Variants of a nanobody against acylphosphatase

The target was acylphosphatase: MTIKTIQIVVTGQVQGVGFRFSTYQKATKIKLTGYVKNLSTGQVEIVTQGSEEQIKELLQWLDDGGPRSAHIERYHVTDYTKDTVFSRFAVTY

The starting nanobody, numbered sequentially like the target, was: QLQLVESGGGLVQAGGSMRLSCAASRNIKYLTVGWHRQAPGKQRELVAKIFLSLTEYADSVKGRFTISRDNTKNTVYLQMNSLKVEDTAVYYCAAGRYFISFDYWGQGTQVTVSS

The two are predicted to dock like this:
Amino acid sequence: MTIKTIQIVVTGQVQGVGFRFSTYQKATKIKLTGYVKNLSTGQVEIVTQGSEEQIKELLQWLDDGGPRSAHIERYHVTDYTKDTVFSRFAVTY
Amino acid sequence: QLQLVESGGGLVQAGGSMRLSCAASRNIKYLTVGWHRQAPGKQRELVAKIFLSLTEYADSVKGRFTISRDNTKNTVYLQMNSLKVEDTAVYYCAAGRYFISFDYWGQGTQVTVSS
């Protein structure tokens, strides 16, 4: 089992609509670690660490529209280049 | 924009092998890439897809076809073995940032399997 860490930047109506908390709930249910936070651009950053299957499950949830309260226009996935080990999934500010 | 170019198609005898390539104009590491095919008079169908190292196959090709990727070349391959006449189709490479839809499509490459 290979552990990967990725960064996801989500664009849309995603701040102030419960998106971070919903992401925390979903990631915790999947057992992913990492964090979710608002960016000054109006986007949301998700950094998540886990197996390819766990990451696929989170991305599938985003593809399905995430929480009903948010409107996801698009997201972009890149490598997370820092050597950080995350022990839990947190909402950060 | 992402551009996809298929190559490797052609004529092959039943029981033979053929390898298709899909070259991408930019990094496809975190995209889902799939091979689809469309036989004359039929709807386009998903043959195989790959995300990172996770693969999925249509039942009709399991055990005969293998999808793979080389991220250093931004290329995805479809190895087709034990080909049957019913594998004859135009094969399309497609990619998307969403697992349930493909946003970018190549022009297709013809595969013809003769008996």

However plausible they seem, the structures and binding effects described here were all computed, and none was measured.

1. The first round made two substitutions in the nanobody's CDR2 loop, F51N and E56K. Phe51 had rested against target Lys56 and Leu59, and binder Glu56 had formed a salt bridge with that same lysine. The pair was expected to reduce affinity sharply. No reliable binding pose emerged, perhaps because a hydrophobic contact was lost while an attraction became a repulsion between two lysines.

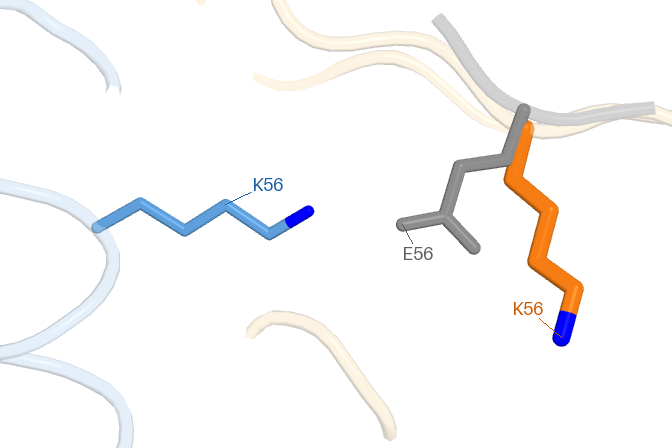
E56K beside target Lys56, overlaid on the earlier pose, with the old side chain gray, the new one orange and the target blue. In every panel, a dashed line is a polar contact in that particular model; only those that persist from model to model count as bonds in the text.

2. The starting design, still the incumbent, next received L52I and S53G. Leu52 had packed against target Lys4 and Glu52, and Ser53 had made hydrogen bonds to Glu52, one involving backbone. A large loss of affinity was expected, and the nanobody could not be placed with confidence. Glycine has no hydroxyl and isoleucine branches closer to the backbone, so either might have unsettled the loop.

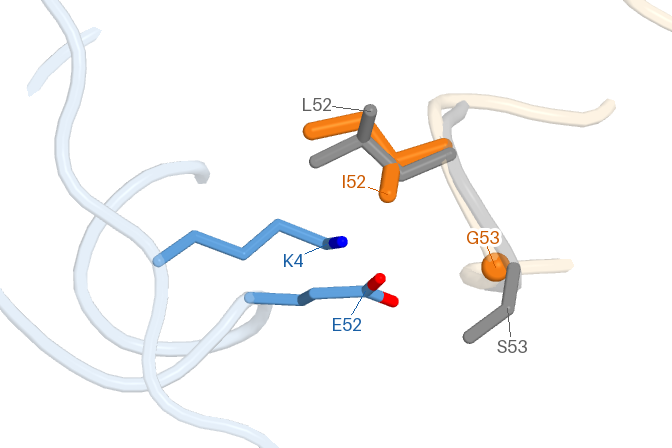
L52I and S53G overlaid on the earlier pose, with target Lys4 and Glu52.

3. F51I and L54D changed two hydrophobic residues facing a target helix, where Phe51 had touched Lys56 and Leu59, and Leu54 had touched Glu52, Glu53 and Lys56. Together they were expected to reduce affinity greatly. The pose was uncertain, but aspartate would probably be repelled by the two target glutamates, and isoleucine might not fill the ring's space.

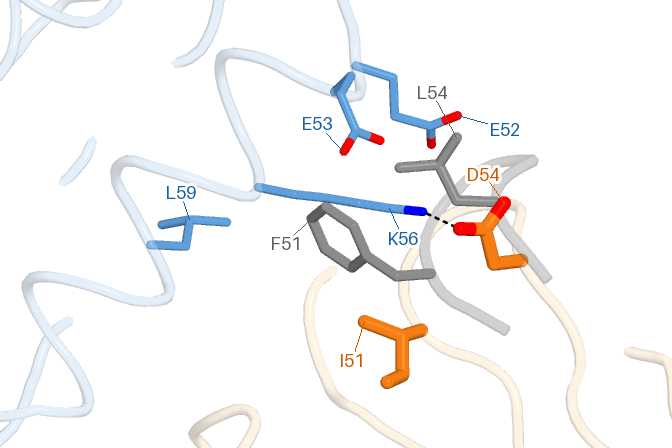
L54D and F51I with target Glu52, Glu53, Lys56 and Leu59.

4. K29L and S53D replaced Lys29 in CDR1, which had formed a salt bridge with target Asp79, and Ser53, the hydrogen-bond partner of target Glu52. Expected affinity fell steeply, with no dependable model of the complex. Leucine cannot pair with a charge, and aspartate would likely set one carboxylate against another where serine had offered a donor.

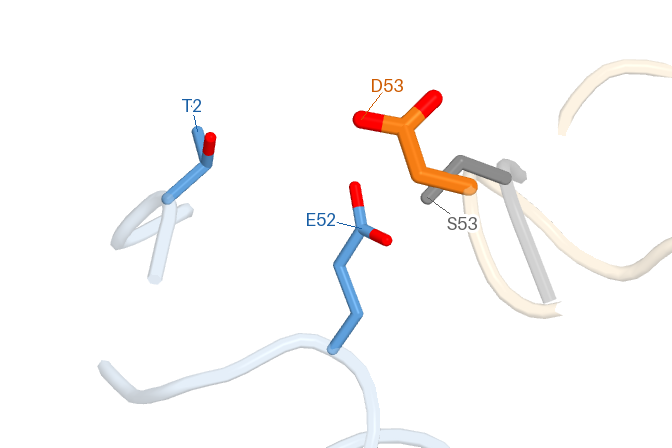
S53D with target Thr2 and Glu52.

5. This round combined L54N with Y98K. Leu54 had lain against target Glu52, Glu53 and Lys56, while Tyr98 in CDR3 had only grazed target Asp63. The combination was expected to reduce affinity markedly, and no convincing pose was found. Asparagine may have been too polar for the carbon stems of those charged side chains, though its effect could not be separated from the new lysine's.

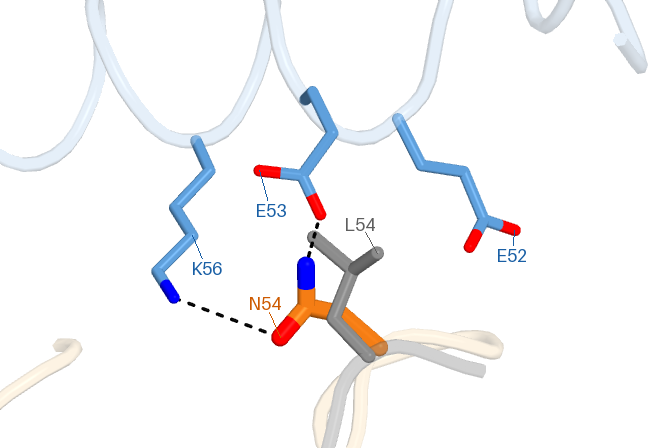
L54N with target Glu52, Glu53 and Lys56.

6. R97E and F99L both fell in CDR3. Arg97 had brushed target Asp63, Arg74 and Tyr75; Phe99 had packed against target Lys56, Leu59 and Gln60, with a backbone hydrogen bond to Asp63. The pair was expected to enhance affinity, and this variant became the incumbent. Leu99 kept the ring's contacts, while Glu97 only skimmed Tyr75. Leucine may have fitted the helix more comfortably, or removing a positive charge near Arg74 may have helped.

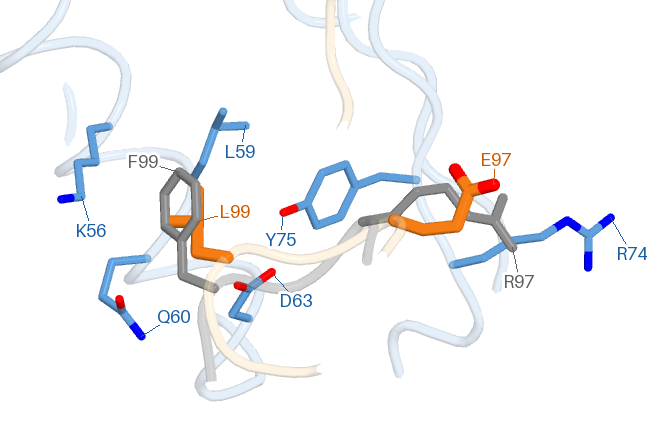
F99L and R97E with target Lys56, Leu59, Gln60, Asp63, Arg74 and Tyr75.

7. Y30V came with the reversal L99F. Tyr30 had covered Ile6, Val77, Thr78 and Asp79 on the target's strands and hydrogen-bonded to Asp79, while Leu99 had sat on target Lys56, Leu59 and Gln60. Affinity was expected to drop far below the incumbent's, and the pose became unreliable. Since the starting design had docked with Phe99, suspicion fell on valine, which lacks tyrosine's reach and hydroxyl, although both could have contributed.

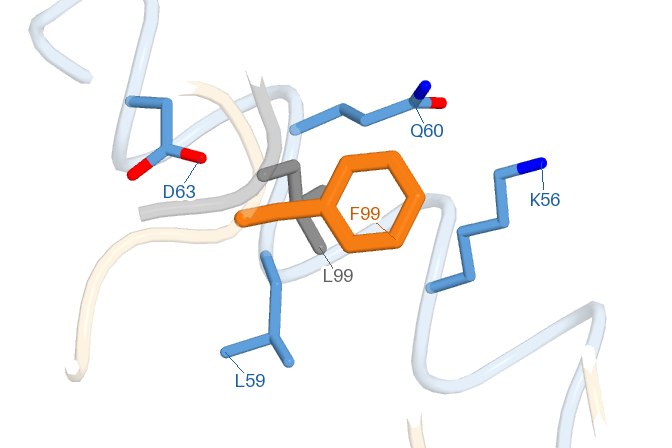
L99F with target Lys56, Leu59, Gln60 and Asp63.

8. Next came Y30G and L52I. In the incumbent, Tyr30 had held that same patch of target strands, and Leu52 had leaned on target Glu52. These substitutions were expected to reduce affinity severely. The new contacts could not be established, but glycine leaves nothing to replace a broad aromatic surface, a likely cost whatever isoleucine did.

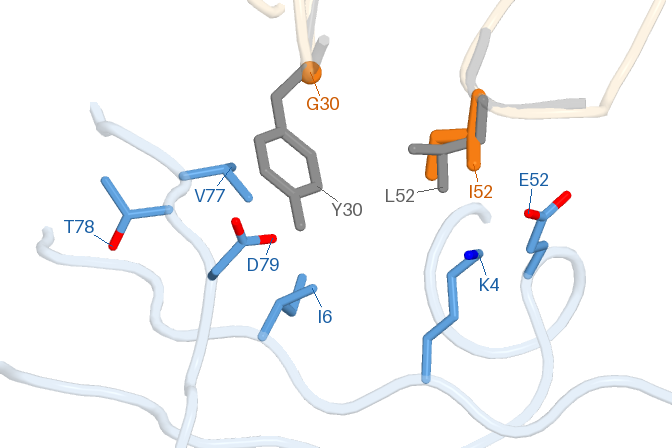
Y30G and L52I overlaid on the earlier pose, with target Lys4, Ile6, Glu52, Val77, Thr78 and Asp79.

9. Y98T was made alone, at a tyrosine that by then packed against target Asp63 and Tyr75. It was expected to enhance affinity greatly and was carried forward. Thr98 kept only the Tyr75 contact, but binder Glu97 gained a hydrogen bond to target His76, and Leu52 regained its packing against target Lys4. Threonine may have let the nanobody settle better, with benefits beyond its own side chain.

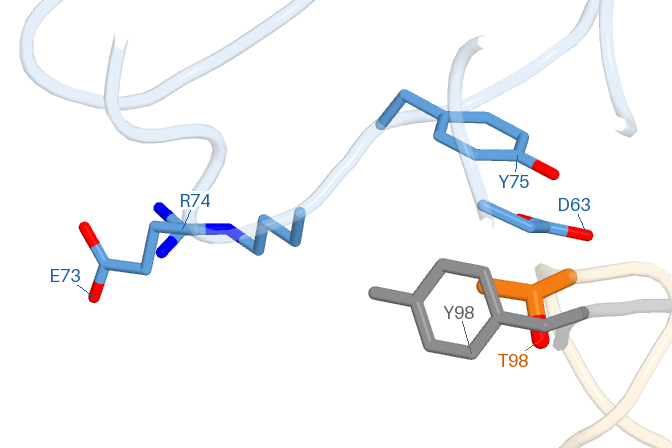
Y98T with target Asp63, Glu73, Arg74 and Tyr75.

10. L52H and E97M altered the leucine lying against target Lys4 and Glu52 and the glutamate bonded to target His76. Much weaker binding was predicted, without a trustworthy pose. Methionine could not be expected to reproduce the carboxylate's hydrogen bond, and a polar histidine ring may have suited the leucine's place poorly.

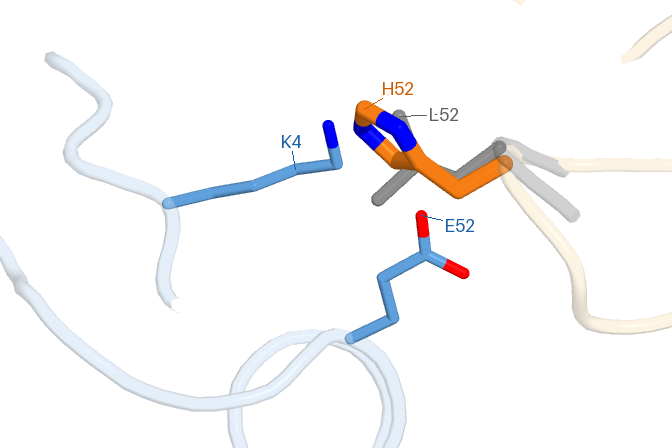
L52H overlaid on the earlier pose, with target Lys4 and Glu52.

11. F51N returned, this time with T98I. Phe51 had been touching target Leu59, and Thr98 target Tyr75. The two were expected to reduce affinity substantially, and the complex could not be modelled with any certainty. As in round 1, asparagine probably gave up hydrophobic packing on the helix; the effect of losing threonine's hydroxyl remained unknown.

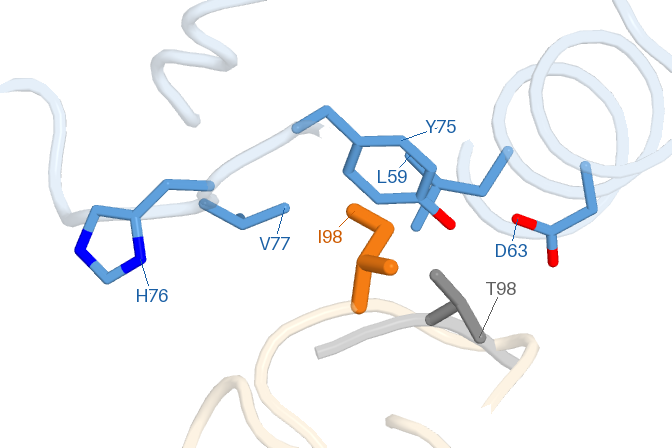
T98I overlaid on the earlier pose, with target Leu59, Asp63, Tyr75, His76 and Val77.

12. K29E and L99F replaced the lysine paired with target Asp79 and the leucine on target Lys56, Leu59 and Gln60. A steep reduction in affinity was expected. Glu29 found a salt bridge to target Lys4 but lay close to the negative Asp79, so repulsion may have outweighed the new attraction. Phe99 touched the same residues as leucine had, leaving its share unclear.

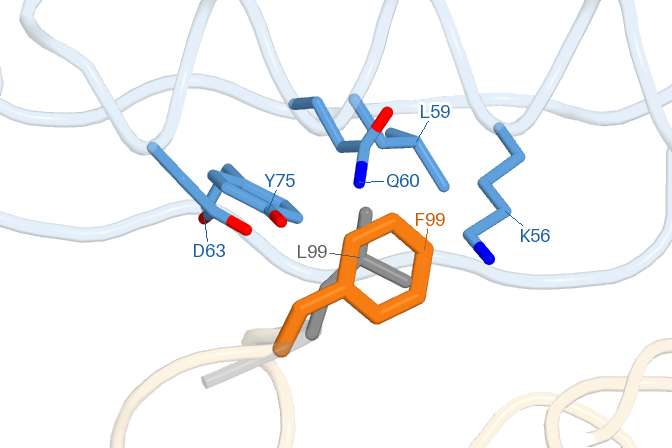
L99F with target Lys56, Leu59, Gln60, Asp63 and Tyr75.

13. E56W and E97Q exchanged two binder glutamates, the first salt-bridged to target Lys56 and the second hydrogen-bonded to target His76. This was expected to reduce affinity, though less drastically than the previous round. Trp56 made no lasting contact, and Gln97 only brushed target Tyr75 and His76, suggesting that one or both carboxylates had been useful.

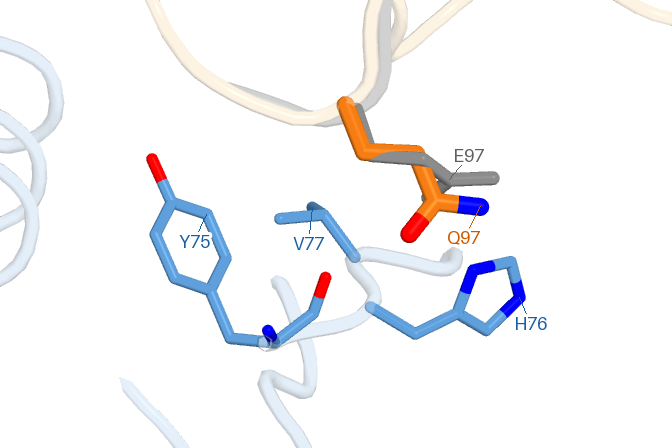
E97Q with target Tyr75, His76 and Val77.

14. With E97L and L99I, the changes fell on the partner of target His76 and on the leucine lying along the target helix. Predicted affinity declined heavily. Leu97 had no stable contact, whereas Ile99 retained the packing and backbone hydrogen bond. Binder Thr98 shifted from target Tyr75 to Asp63, and Phe51 picked up target Lys56. Losing hold of Tyr75 and His76 seemed the likeliest cause, though isoleucine's shape could also have mattered.

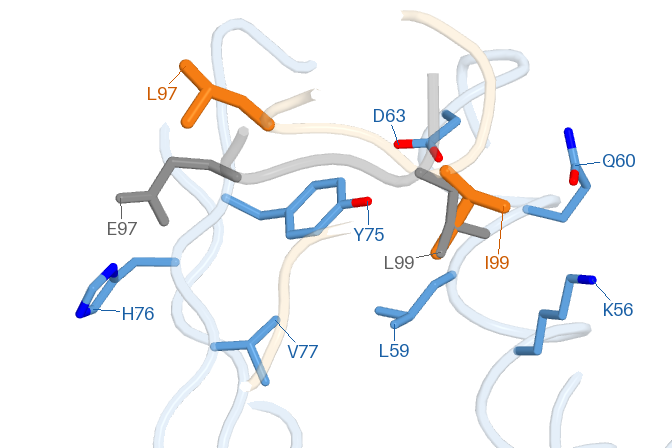
L99I and E97L with target Lys56, Leu59, Gln60, Asp63, Tyr75, His76 and Val77.

15. T55P and E56D were neighbours in CDR2. Thr55 had made no consistent target contact, and Glu56 had paired with target Lys56. They were expected to enhance affinity, and both entered the incumbent. Asp56 preserved the salt bridge, Pro55 had no regular partner, and binder Phe51 gained packing against Lys56. Proline may have stiffened the loop, or the shorter acid may have positioned the lysine better.

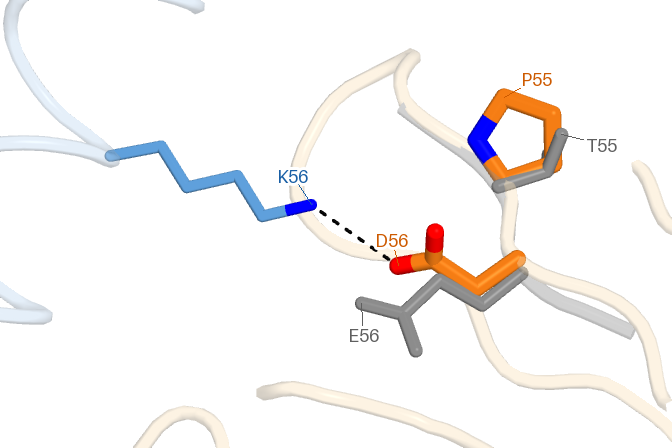
E56D and T55P with target Lys56.

16. E97I and L99D followed. Glu97 had bonded to target His76, and Leu99 had packed against target Lys56, Leu59 and Gln60, with its backbone hydrogen bond to Asp63. The expected loss of affinity was large, and no pose was credible. Aspartate would probably put a charge against Leu59 and near the acidic Asp63, while isoleucine's side chain cannot form hydrogen bonds.

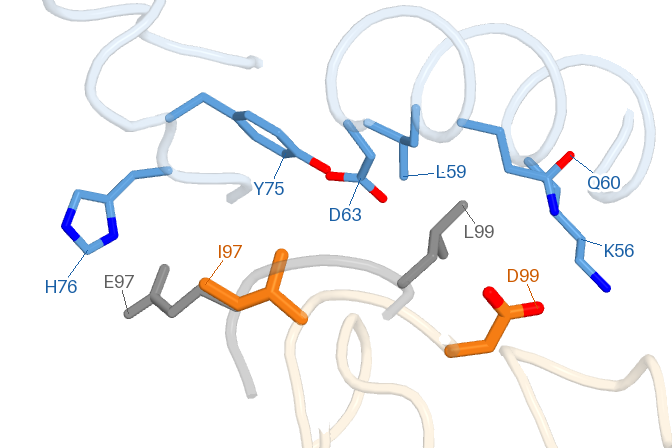
L99D and E97I with target Lys56, Leu59, Gln60, Asp63, Tyr75 and His76.

17. F51E was then combined with E97I. Phe51 by now lay against target Ile55, Lys56 and Leu59, and Glu97 still reached target His76. These were expected to reduce affinity strongly, leaving the binding geometry unresolved. Despite the nearby lysine, glutamate was presumably a poor match for a largely hydrophobic patch, and the His76 bond was probably forfeited too.

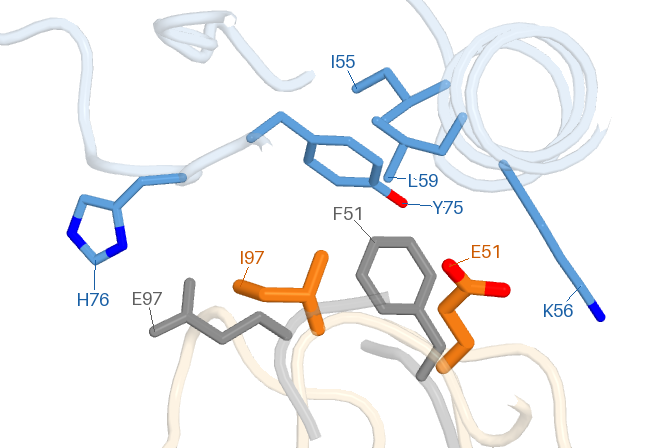
E97I and F51E overlaid on the earlier pose, with target Ile55, Lys56, Leu59, Tyr75 and His76.

18. The single substitution T98R replaced the threonine resting on target Tyr75. It was expected to leave affinity essentially unchanged, so the incumbent kept Thr98. Arg98 packed against target Asp63 and hydrogen-bonded to the backbone of target Glu73, apparently an even trade. Small size alone was therefore unlikely to explain threonine's advantage over tyrosine.

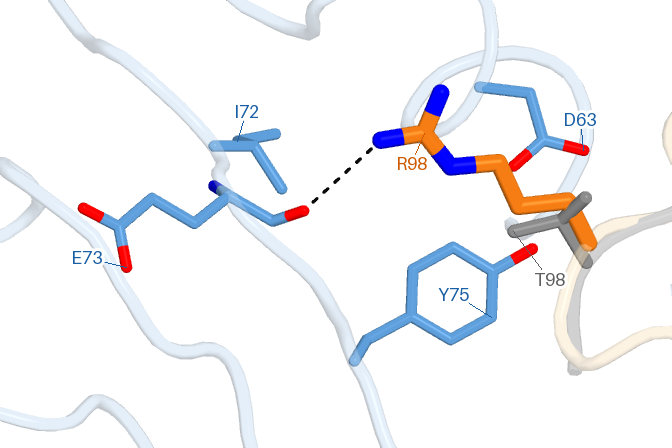
T98R with target Asp63, Ile72, Glu73 and Tyr75.

19. E97R and T98Y restored two starting residues where Glu97 had bonded to target His76 and Thr98 had touched target Tyr75. The reversal was expected to reduce affinity by a wide margin. Arg97 merely grazed target Arg74 and Tyr75. Tyr98 packed against both and against target Asp63, but binder Ile100 lost its Asp63 contact. The ring's extra contacts apparently did not offset this loss and the missing His76 bond.

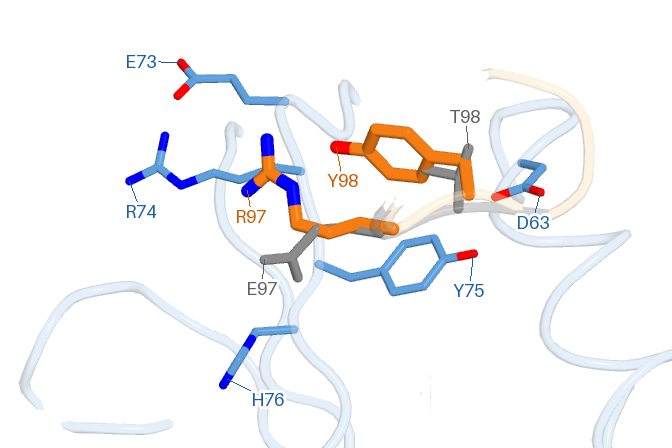
T98Y and E97R with target Asp63, Glu73, Arg74, Tyr75 and His76.

The best design overall was the incumbent from round 15, carrying T55P, E56D, R97E, Y98T and F99L. Its interface was modelled with confidence, and these substitutions together were expected to enhance affinity greatly over the start.

Its sequence was: QLQLVESGGGLVQAGGSMRLSCAASRNIKYLTVGWHRQAPGKQRELVAKIFLSLPDYADSVKGRFTISRDNTKNTVYLQMNSLKVEDTAVYYCAAGETLISFDYWGQGTQVTVSS

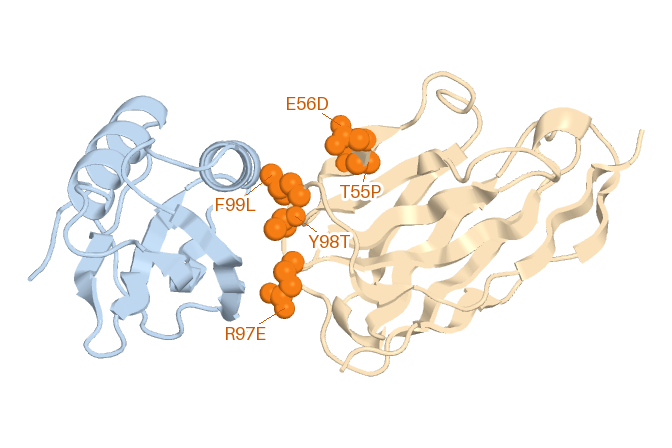
The final complex, with the target pale blue, the nanobody pale orange and the side chains that differ from the start as orange spheres.

On the target's helix, the predictions favored hydrophobic packing edged by polar partners. Binder Phe51 covered target Ile55, Lys56 and Leu59, Leu54 lay along Glu52, Glu53 and Lys56, and Leu52 spanned Glu52 and the strand residue Lys4. From CDR3, Leu99 met target Lys56, Leu59 and Gln60, with Ile100 against Asp63. Around these, the favored binder had a small hydrogen-bond donor at position 53 for target Glu52 and an acid at 56 for target Lys56, best as aspartate following Pro55.

On the target's strands, the predictions favored tyrosine at binder position 30, covering Ile6 and Val77 through Asp79, and a positive charge at 29 facing Asp79. They also favored glutamate at binder position 97 for target His76, and threonine or arginine over tyrosine at 98.

The predictions argued against acids at binder positions 29, 53, 54 and 99, all near target carboxylates, against giving up the rings at 30 and 51, and against replacing the packing leucines with polar residues or removing the acids at 56 and 97. Only position 98 was varied alone, so the other preferences remained inferences from paired substitutions.